Researcher: The target is the bacterial ribosomal silencing factor RsfS.

Target sequence: MATSKQLKGDNPETRLALISDCLDNEKADDISFYDLHDKSQLADYMVIATGRSTTHVKALAKKLVEKCKSKGIRDIKTEGDTHGDWVLVDVGDVIVHLFRDEVRRFYDMDKLWEECGMDNAPKSLESATAR

Starting minibinder: DLSEYYLKVKTADSEEEAFAYIIEYIEDGKDSVTAIIAMLYAYYNKHGVSKEKVKSLLKEVAEENKNSPEITELLSRVIDEADLVFPN

Folding the sequences together gives this model.
């Protein structure tokens, strides 16, 4: 069986750490992590974070894509960046939702994943912050 | 735009209207299964609809659109994800 063309050190947890570090450095608020293993076919992790304004949300999305590309990640899909109320960044093994605060509260997307019984403290959280 | 479609589905007055917006989203060239799942959850969570009902309606809509491989393929992926994600 042919192996996937993954980069060395490139796995879901490494991508999660990269994304978490980027969002933290760019001062995203209320970063939530969901472990989707065995609960979804789309990704291994989901990240939901808040930007302070539509401009900040768009900047977060742009910086995140640039950072991922700099590490050789190729299949990145972005949707919603025109308005900055909600931007979805699909990094394959990790799906990132970026919201303006009022929009995040109205959509209450965190509730879906919590009701699925998913943990909101992913295994690689320590790489996102100093322990 | 993603937020506009999500709002339209969330506030739809009927299943027919909600699915019409989801089909419009797909016809705009969008293919995010995660976004469609969020839209479905937003609509059905308020109505208490079972996972089986969501899947049944998705299959019905896929049959109604059987002449569009793009829609039917995407909805098949949505059905598979809904089976895993929706509580029941």
């Amino acid at each position: 069986m042919a192996t996937s063309k993954q980069l060395k050190g490139d796995n879901p947890e490494t991508r999660l750490a990269l994304i978490s570090d980027c969002l933290d450095n760019e001062k995203a608020d209320d970063i939530s992590f969901y472990d989707l293993h065995d609960k979804s076919q789309l990704a291994d992790y989901m990240v939901i974070a808040t930007g302070r304004s539509t401009t900040h949300v768009k900047a977060l999305a742009k910086k995140l894509v640039e950072k991922c590309k700099s590490k050789g990640i190729r299949d990145i899909k972005t949707e919603g960046d025109t308005h900055g109320d909600w931007v979805l960044v699909d990094v394959g093994d990790v799906i990132v939702h970026l919201f303006r605060d009022e929009v995040r509260r109205f959509y209450d997307m965190d509730k879906l994943w919590e009701e699925c019984g998913m943990d909101n403290a992913p295994k690689s959280l320590e790489s996102a912050t100093a322990r | 735009d993603l937020s506009e479609y999500y709002l339209k589905v969330k506030t739809a007055d009927s299943e027919e209207e909600a699915f019409a917006y989801i089909i419009e989203y797909i016809e705009d060239g969008k293919d995010s299964v995660t976004a469609i799942i969020a839209m479905l959850y937003a609509y059905y969570n308020k109505h208490g609809v079972s996972k089986e009902k969501v899947k049944s309606l998705l299959k019905e809509v896929a049959e109604e659109n059987k002449n569009s491989p793009e829609i039917t393929e995407l909805l098949s992926r949505v059905i598979d994800e809904a089976d895993l994600v929706f509580p029941n």

Modeller: Every structure and every effect on binding here is a computed best guess, not a measurement.

Researcher: What is the verdict on K10G in the binder?

Modeller: Neutral, by prediction, so the start remains the incumbent. Lys10, in the binder's first helix, rests against the target's Phe106. Glycine gives that up, and hydrogen bonds to the target's Tyr107 go too, while binder Ala38 gains contact with Trp86. The lysine seems dispensable here.

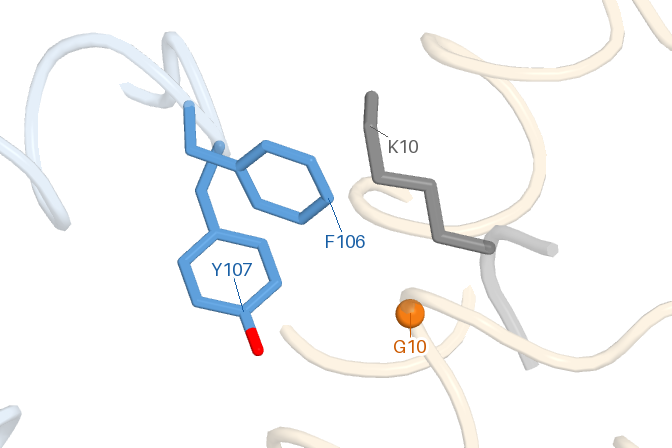
K10G beside the target's Phe106 and Tyr107, with the old side chain gray, the new one orange and target residues blue. Each close-up shows one of several predicted models, with close polar atoms joined by dashes; the text counts only contacts that most of the models share.

Researcher: If L84N were the only difference from the incumbent, would binding stay the same?

Modeller: No, it is predicted to decrease. Leu84, in helix 5, lies against the target's loop residues Ser40 and Gln41. With asparagine there is no reliable pose, perhaps because a short polar side chain covers that loop poorly.

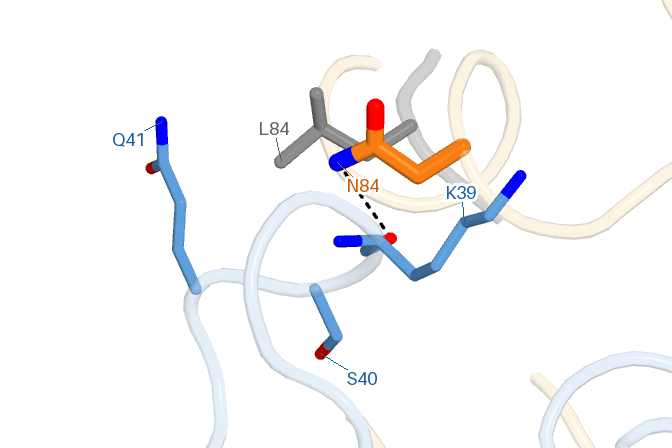
L84N with the target's Lys39, Ser40 and Gln41.

Researcher: Briefly, what does V33T/V85I do to binding?

Modeller: It greatly impairs predicted binding. The binder's Val33 touches the target's Leu42, and Val85 touches Trp113. One swap adds polarity to a hydrophobic contact and the other adds bulk. The binder can no longer be placed with confidence, and either could be responsible.

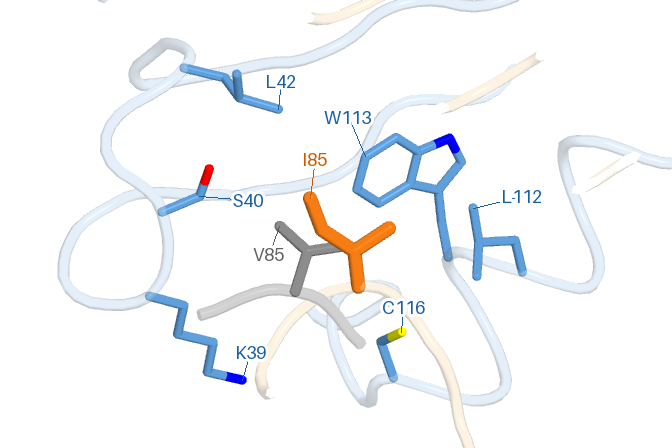
V85I with target residues including Leu42, Leu112 and Trp113.

Researcher: Is binding tighter, looser or the same with L2F/E81M?

Modeller: Much looser, as modelled, with no dependable pose. Binder Leu2 sits on the target's Glu79 and Trp86, while Glu81 hydrogen-bonds to the target's Ser40 and the backbone of Gln41. Methionine cannot replace those bonds, though the bulkier phenylalanine may also matter.

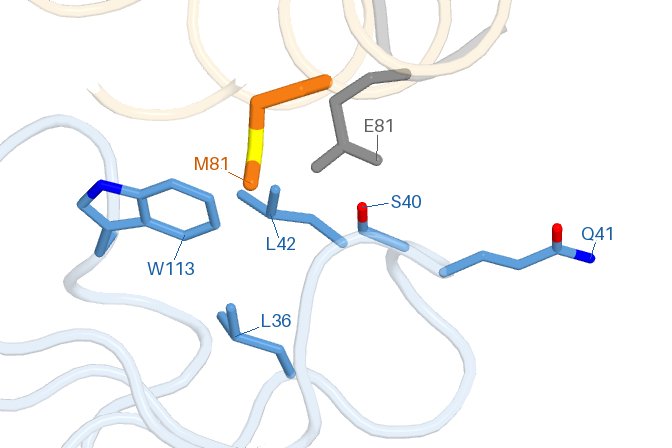
E81M with target residues including Ser40, Gln41 and Leu42.

Researcher: Does L2F/S32E hurt binding?

Modeller: Yes, it is expected to, and the pose is uncertain. Ser32, in a binder loop, grazes the target's Glu79 and Leu88, so glutamate could bring like charges together. Phenylalanine at position 2 again shares the suspicion.

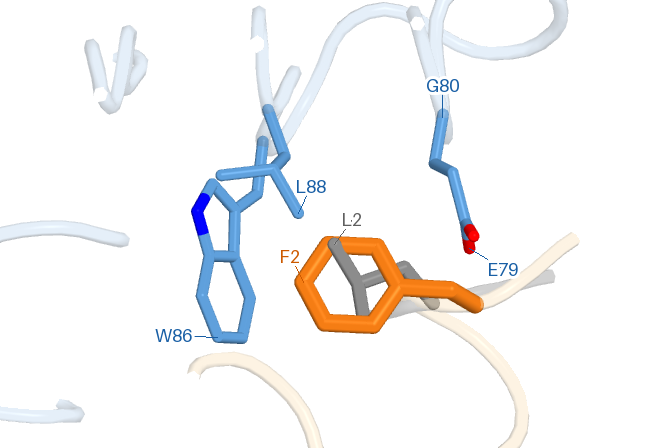
L2F with the target's Glu79, Gly80, Trp86 and Leu88.

Researcher: Your verdict on K10S/N45H?

Modeller: Detrimental, by prediction, with no trustworthy pose. Binder Asn45, in helix 3, only brushes the target's Lys111. Since glycine is tolerated at position 10, the histidine is a plausible cause, but it is not tested alone.

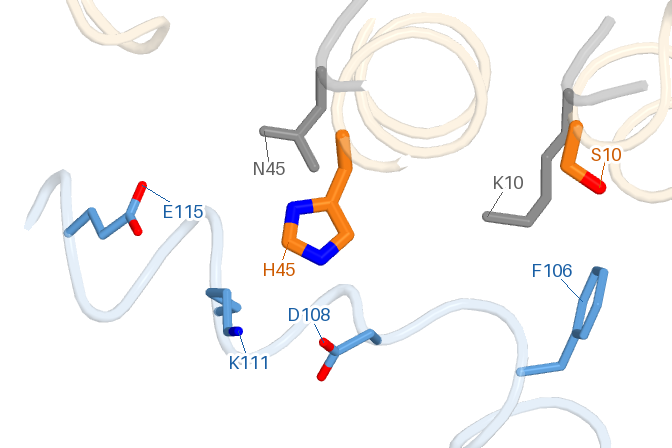
K10S/N45H with the target's Phe106, Asp108, Lys111 and Glu115.

Researcher: With L7A/Y25H, would binding stay the same?

Modeller: No, it is predicted to increase, and this design becomes the incumbent. Binder Leu7 loses its contact with the target's Phe106, and helix 2 loses the hydrogen bond from Tyr25 to Glu79. Neither replacement touches the target steadily, but the pose shifts. Binder Ser3 moves from the target's Tyr107 to His83, and Tyr6 gains a hydrogen bond to Glu102 and contact with Val103. The smaller side chains may allow a better seating.

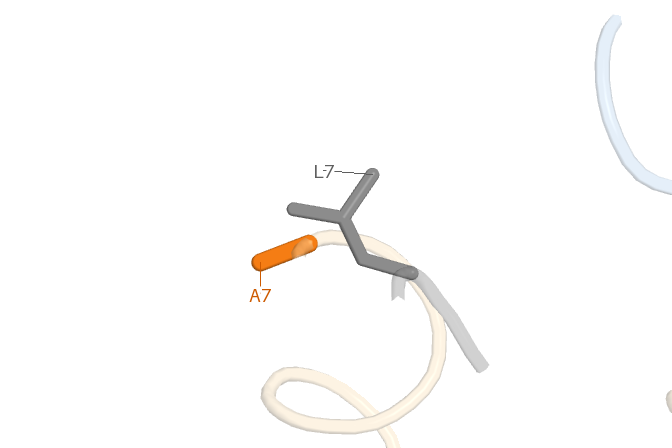
L7A, with the old binder laid onto the new pose and no target residue near enough to draw.

Researcher: In brief, how does D31K/A38M affect binding?

Modeller: It impairs it in the prediction. The binder's new Lys31 only skims the target's Glu79. In helix 3, Ala38 lies against the target's Trp86 and Met109, and methionine reaches on to Leu112 and Trp113. The pose shifts and Tyr6 loses its hold on Glu102 and Val103, so the added bulk may displace the binder.

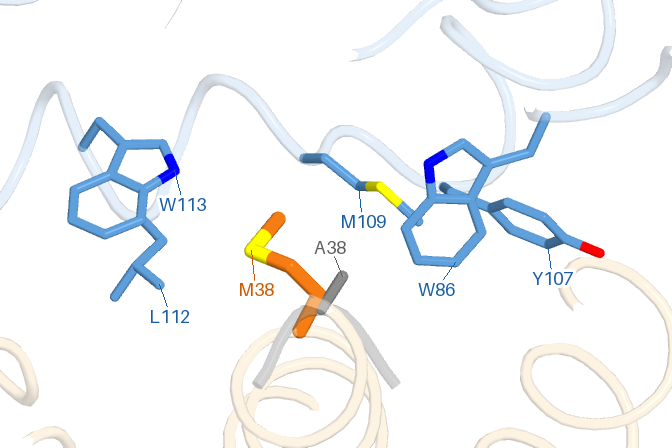
A38M with the target's Trp86, Tyr107, Met109, Leu112 and Trp113.

Researcher: Tighter, looser or the same for S32G/L84M?

Modeller: Far looser, as computed, and no convincing pose emerges. In the incumbent, Ser32 hydrogen-bonds to the target's Glu79 and Leu84 touches Gln41. Glycine removes the hydroxyl and methionine reshapes the nonpolar contact, but their effects cannot be separated.

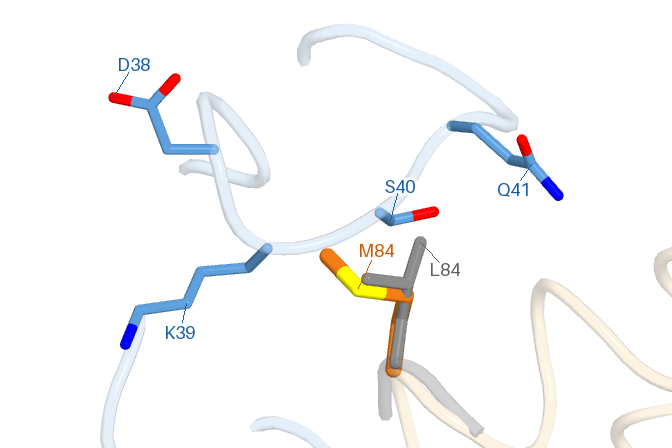
L84M laid onto the earlier design's pose, with the target's Asp38, Lys39, Ser40 and Gln41.

Researcher: Does K10Y/E81N hurt?

Modeller: Yes, predicted binding falls sharply and the placement is unreliable. Binder Lys10 now has a salt bridge to the target's Glu102, which tyrosine cannot form. Asparagine may also be too short to keep Glu81's hydrogen bonds to the target's Ser40 and Gln41.

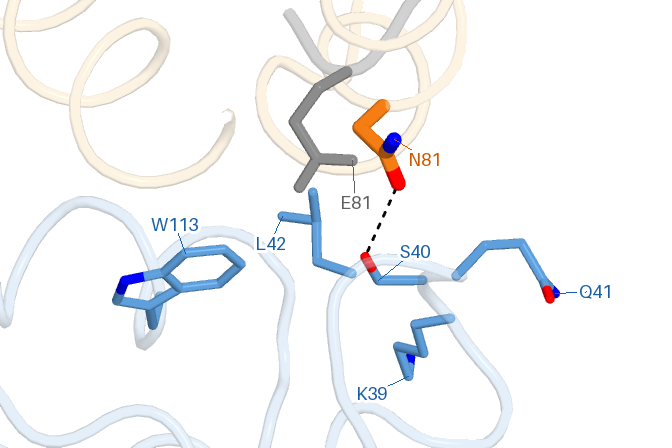
E81N with target residues including Ser40, Gln41 and Leu42.

Researcher: And the verdict on Y6Q/A35L?

Modeller: Strongly detrimental, as modelled, with no settled pose. Binder Tyr6 bonds to the target's Glu102 and lies against Val103, Phe106 and Tyr107, while Ala35 meets Trp86. Losing the aromatic ring, crowding the tryptophan, or both could explain it.

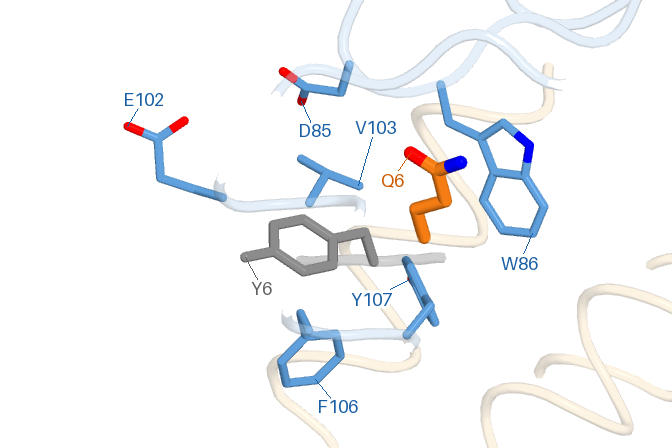
Y6Q with target residues including Glu102, Val103, Phe106 and Tyr107.

Researcher: If A38M were the only difference, would binding stay the same?

Modeller: No, it is expected to drop steeply. Methionine keeps alanine's contacts with the target's Trp86 and Met109 and adds Tyr107. Touching more is not necessarily fitting better: helix 3 probably needs a small residue here to sit close.

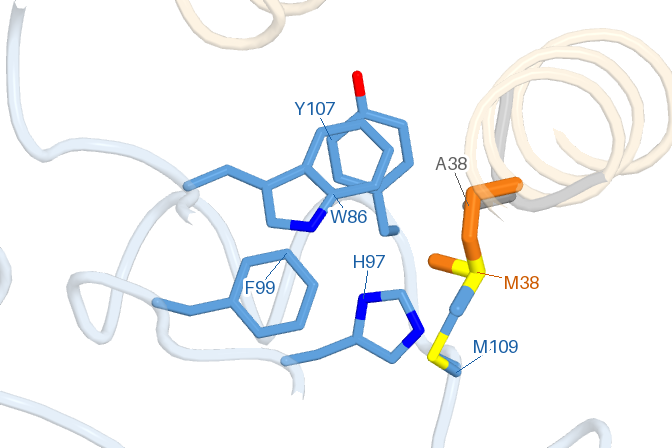
A38M with the target's Trp86, His97, Phe99, Tyr107 and Met109.

Researcher: Briefly, S32E/L84D and binding?

Modeller: Severely impaired, by prediction. Binder position 32 trades its hydrogen bond to the target's Glu79 for contact with Leu88, putting a negative charge near Asp90. At position 84, aspartate leaves the target's Gln41 and hardly reaches Lys39. Repulsion and lost packing could both contribute.

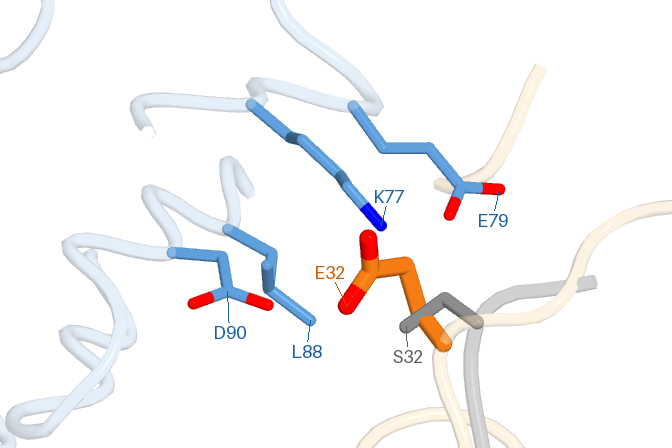
S32E with the target's Lys77, Glu79, Leu88 and Asp90.

Researcher: Does T34S make binding tighter, looser or the same?

Modeller: Much tighter, as predicted, so this is the new incumbent. Thr34, in the binder's helix 3, touches the target's strand residues Leu88 and Ile95 and hydrogen-bonds to His97. Serine, a methyl group smaller, keeps Ile95 and the bond but loses Leu88. Those contacts do not explain so large a gain.

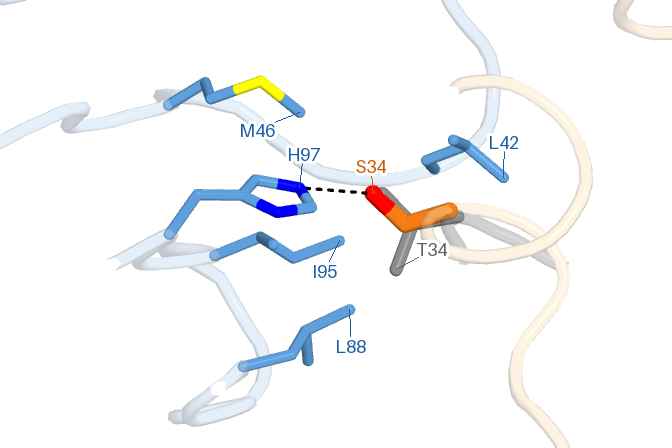
T34S with target residues including Leu88, Ile95 and His97.

Researcher: Does A38M/V85L hurt binding?

Modeller: Yes, badly, in the prediction. Binder Met38 reaches beyond the target's Trp86 and Met109 to His97, Phe99 and Tyr107. Leucine at 85 keeps valine's contacts with the target's Leu112 and Trp113 but loses Ser40, and binder Ser32 and Leu84 lose contacts too. Both swaps may add more bulk than fits.

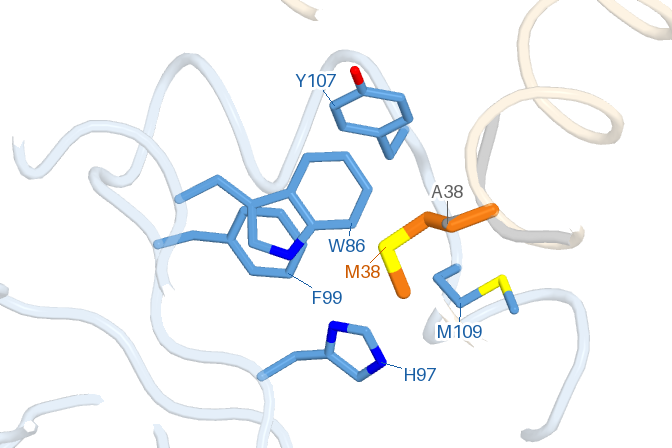
A38M with the target's Trp86, His97, Phe99, Tyr107 and Met109.

Researcher: What is the verdict on A38M alone in this incumbent?

Modeller: Highly detrimental, as computed. The methionine adds the target's His97 and Phe99 to Trp86 and Met109. Serine at binder position 34 apparently does not make room for it.

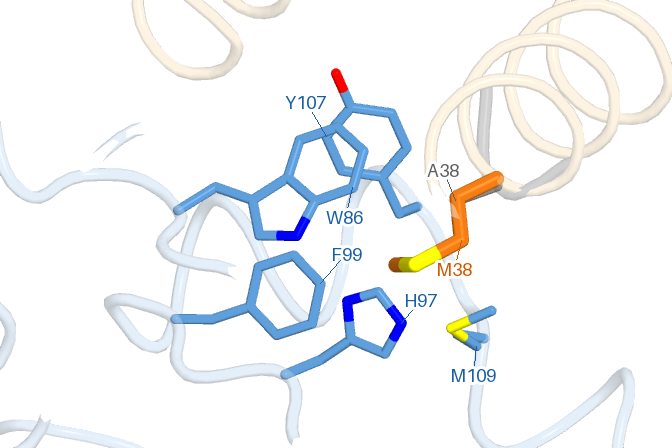
A38M among target residues including Trp86, His97, Phe99 and Met109.

Researcher: Would binding stay the same with only H25Y?

Modeller: No, it is predicted to decrease greatly. Histidine has no steady target contact, whereas tyrosine regains its hydrogen bond to the target's Glu79. But binder Ser32 loses its backbone bond to that glutamate, and Leu2 loses the target's Gly80. The restored bond may come at the cost of a better arrangement nearby.

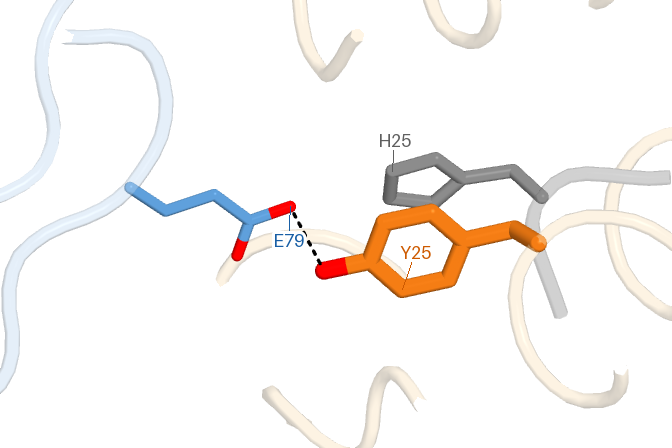
H25Y with the target's Glu79.

Researcher: In short, what does E27Y/S34T do?

Modeller: It improves predicted binding and becomes the incumbent. Binder position 27, in helix 2, has no steady target contact with either residue. Thr34 regains the target's Leu88, and both touches and hydrogen-bonds to His97, while Tyr6 loses Tyr107. Since serine earlier beat threonine, Tyr27 may help indirectly, but neither swap is isolated and the contacts do not settle it.

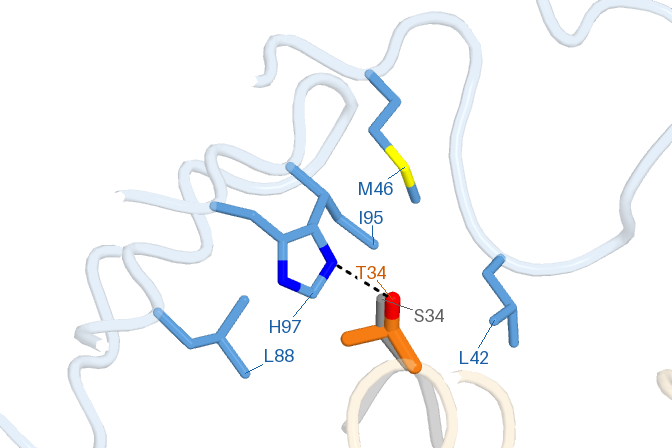
S34T with target residues including Leu88, Ile95 and His97.

Researcher: Tighter, looser or the same with V85L?

Modeller: Far looser, as modelled. Binder Val85 touches the target's Ser40, Leu112 and Trp113, and leucine keeps only Trp113. Binder Thr34 also loses Leu88, and Ala38 loses Met109, suggesting that the longer side chain unseats helix 3 as well.

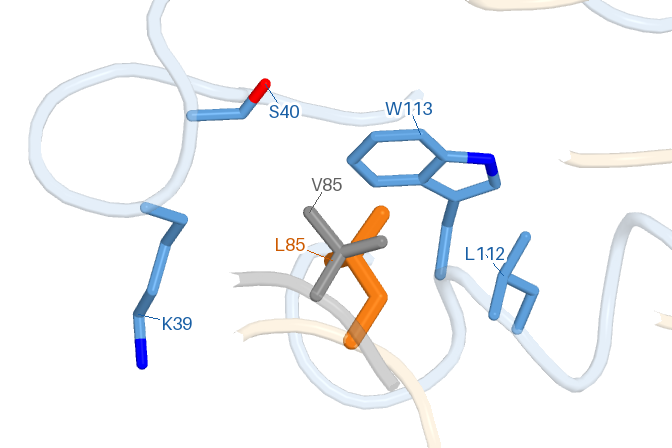
V85L with the target's Lys39, Ser40, Leu112 and Trp113.

Researcher: Which design is best overall?

Modeller: The one carrying L7A/Y25H/E27Y, with position 34 back at threonine. It is predicted to bind far better than the start, with a confidently modelled interface.

Final sequence: DLSEYYAKVKTADSEEEAFAYIIEHIYDGKDSVTAIIAMLYAYYNKHGVSKEKVKSLLKEVAEENKNSPEITELLSRVIDEADLVFPN

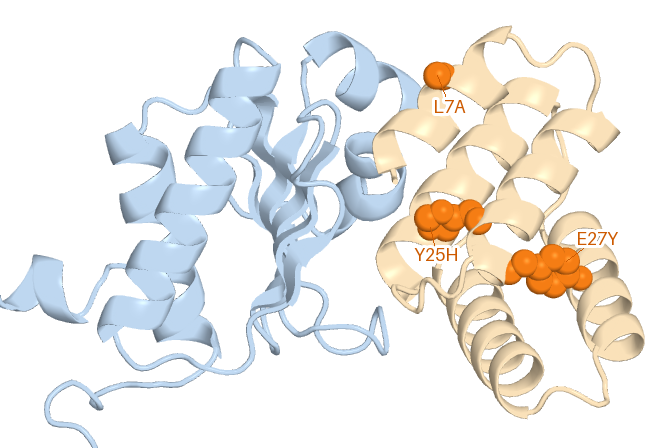
The final complex, with the target pale blue, the binder pale orange and side chains that differ from the start as orange spheres.

Researcher: What does this target want from a binder?

Modeller: The predictions favor small side chains along helix 3. That means Ala38 against the target's Trp86 and Met109, probably Ala35 against Trp86, and serine or threonine at 34 to touch Ile95 and hydrogen-bond to His97. In helix 5 they favor compact Val85 against the target's Leu112 and Trp113, and nonpolar Leu84 on the loop around Gln41.

They also favor keeping Glu81 bonded to that loop, Val33 on the target's Leu42, Leu2 on Trp86, and aromatic Tyr6 against Glu102, Val103 and Phe106, though these binder positions change only in paired swaps.

They argue against methionine at 38, leucine at 85, asparagine at 84 and probably a negative charge at 32, near the target's Glu79 and Asp90. They prefer histidine to tyrosine at 25, even though tyrosine bonds to the target. An added contact seems worthwhile only if the rest of the binder stays well seated.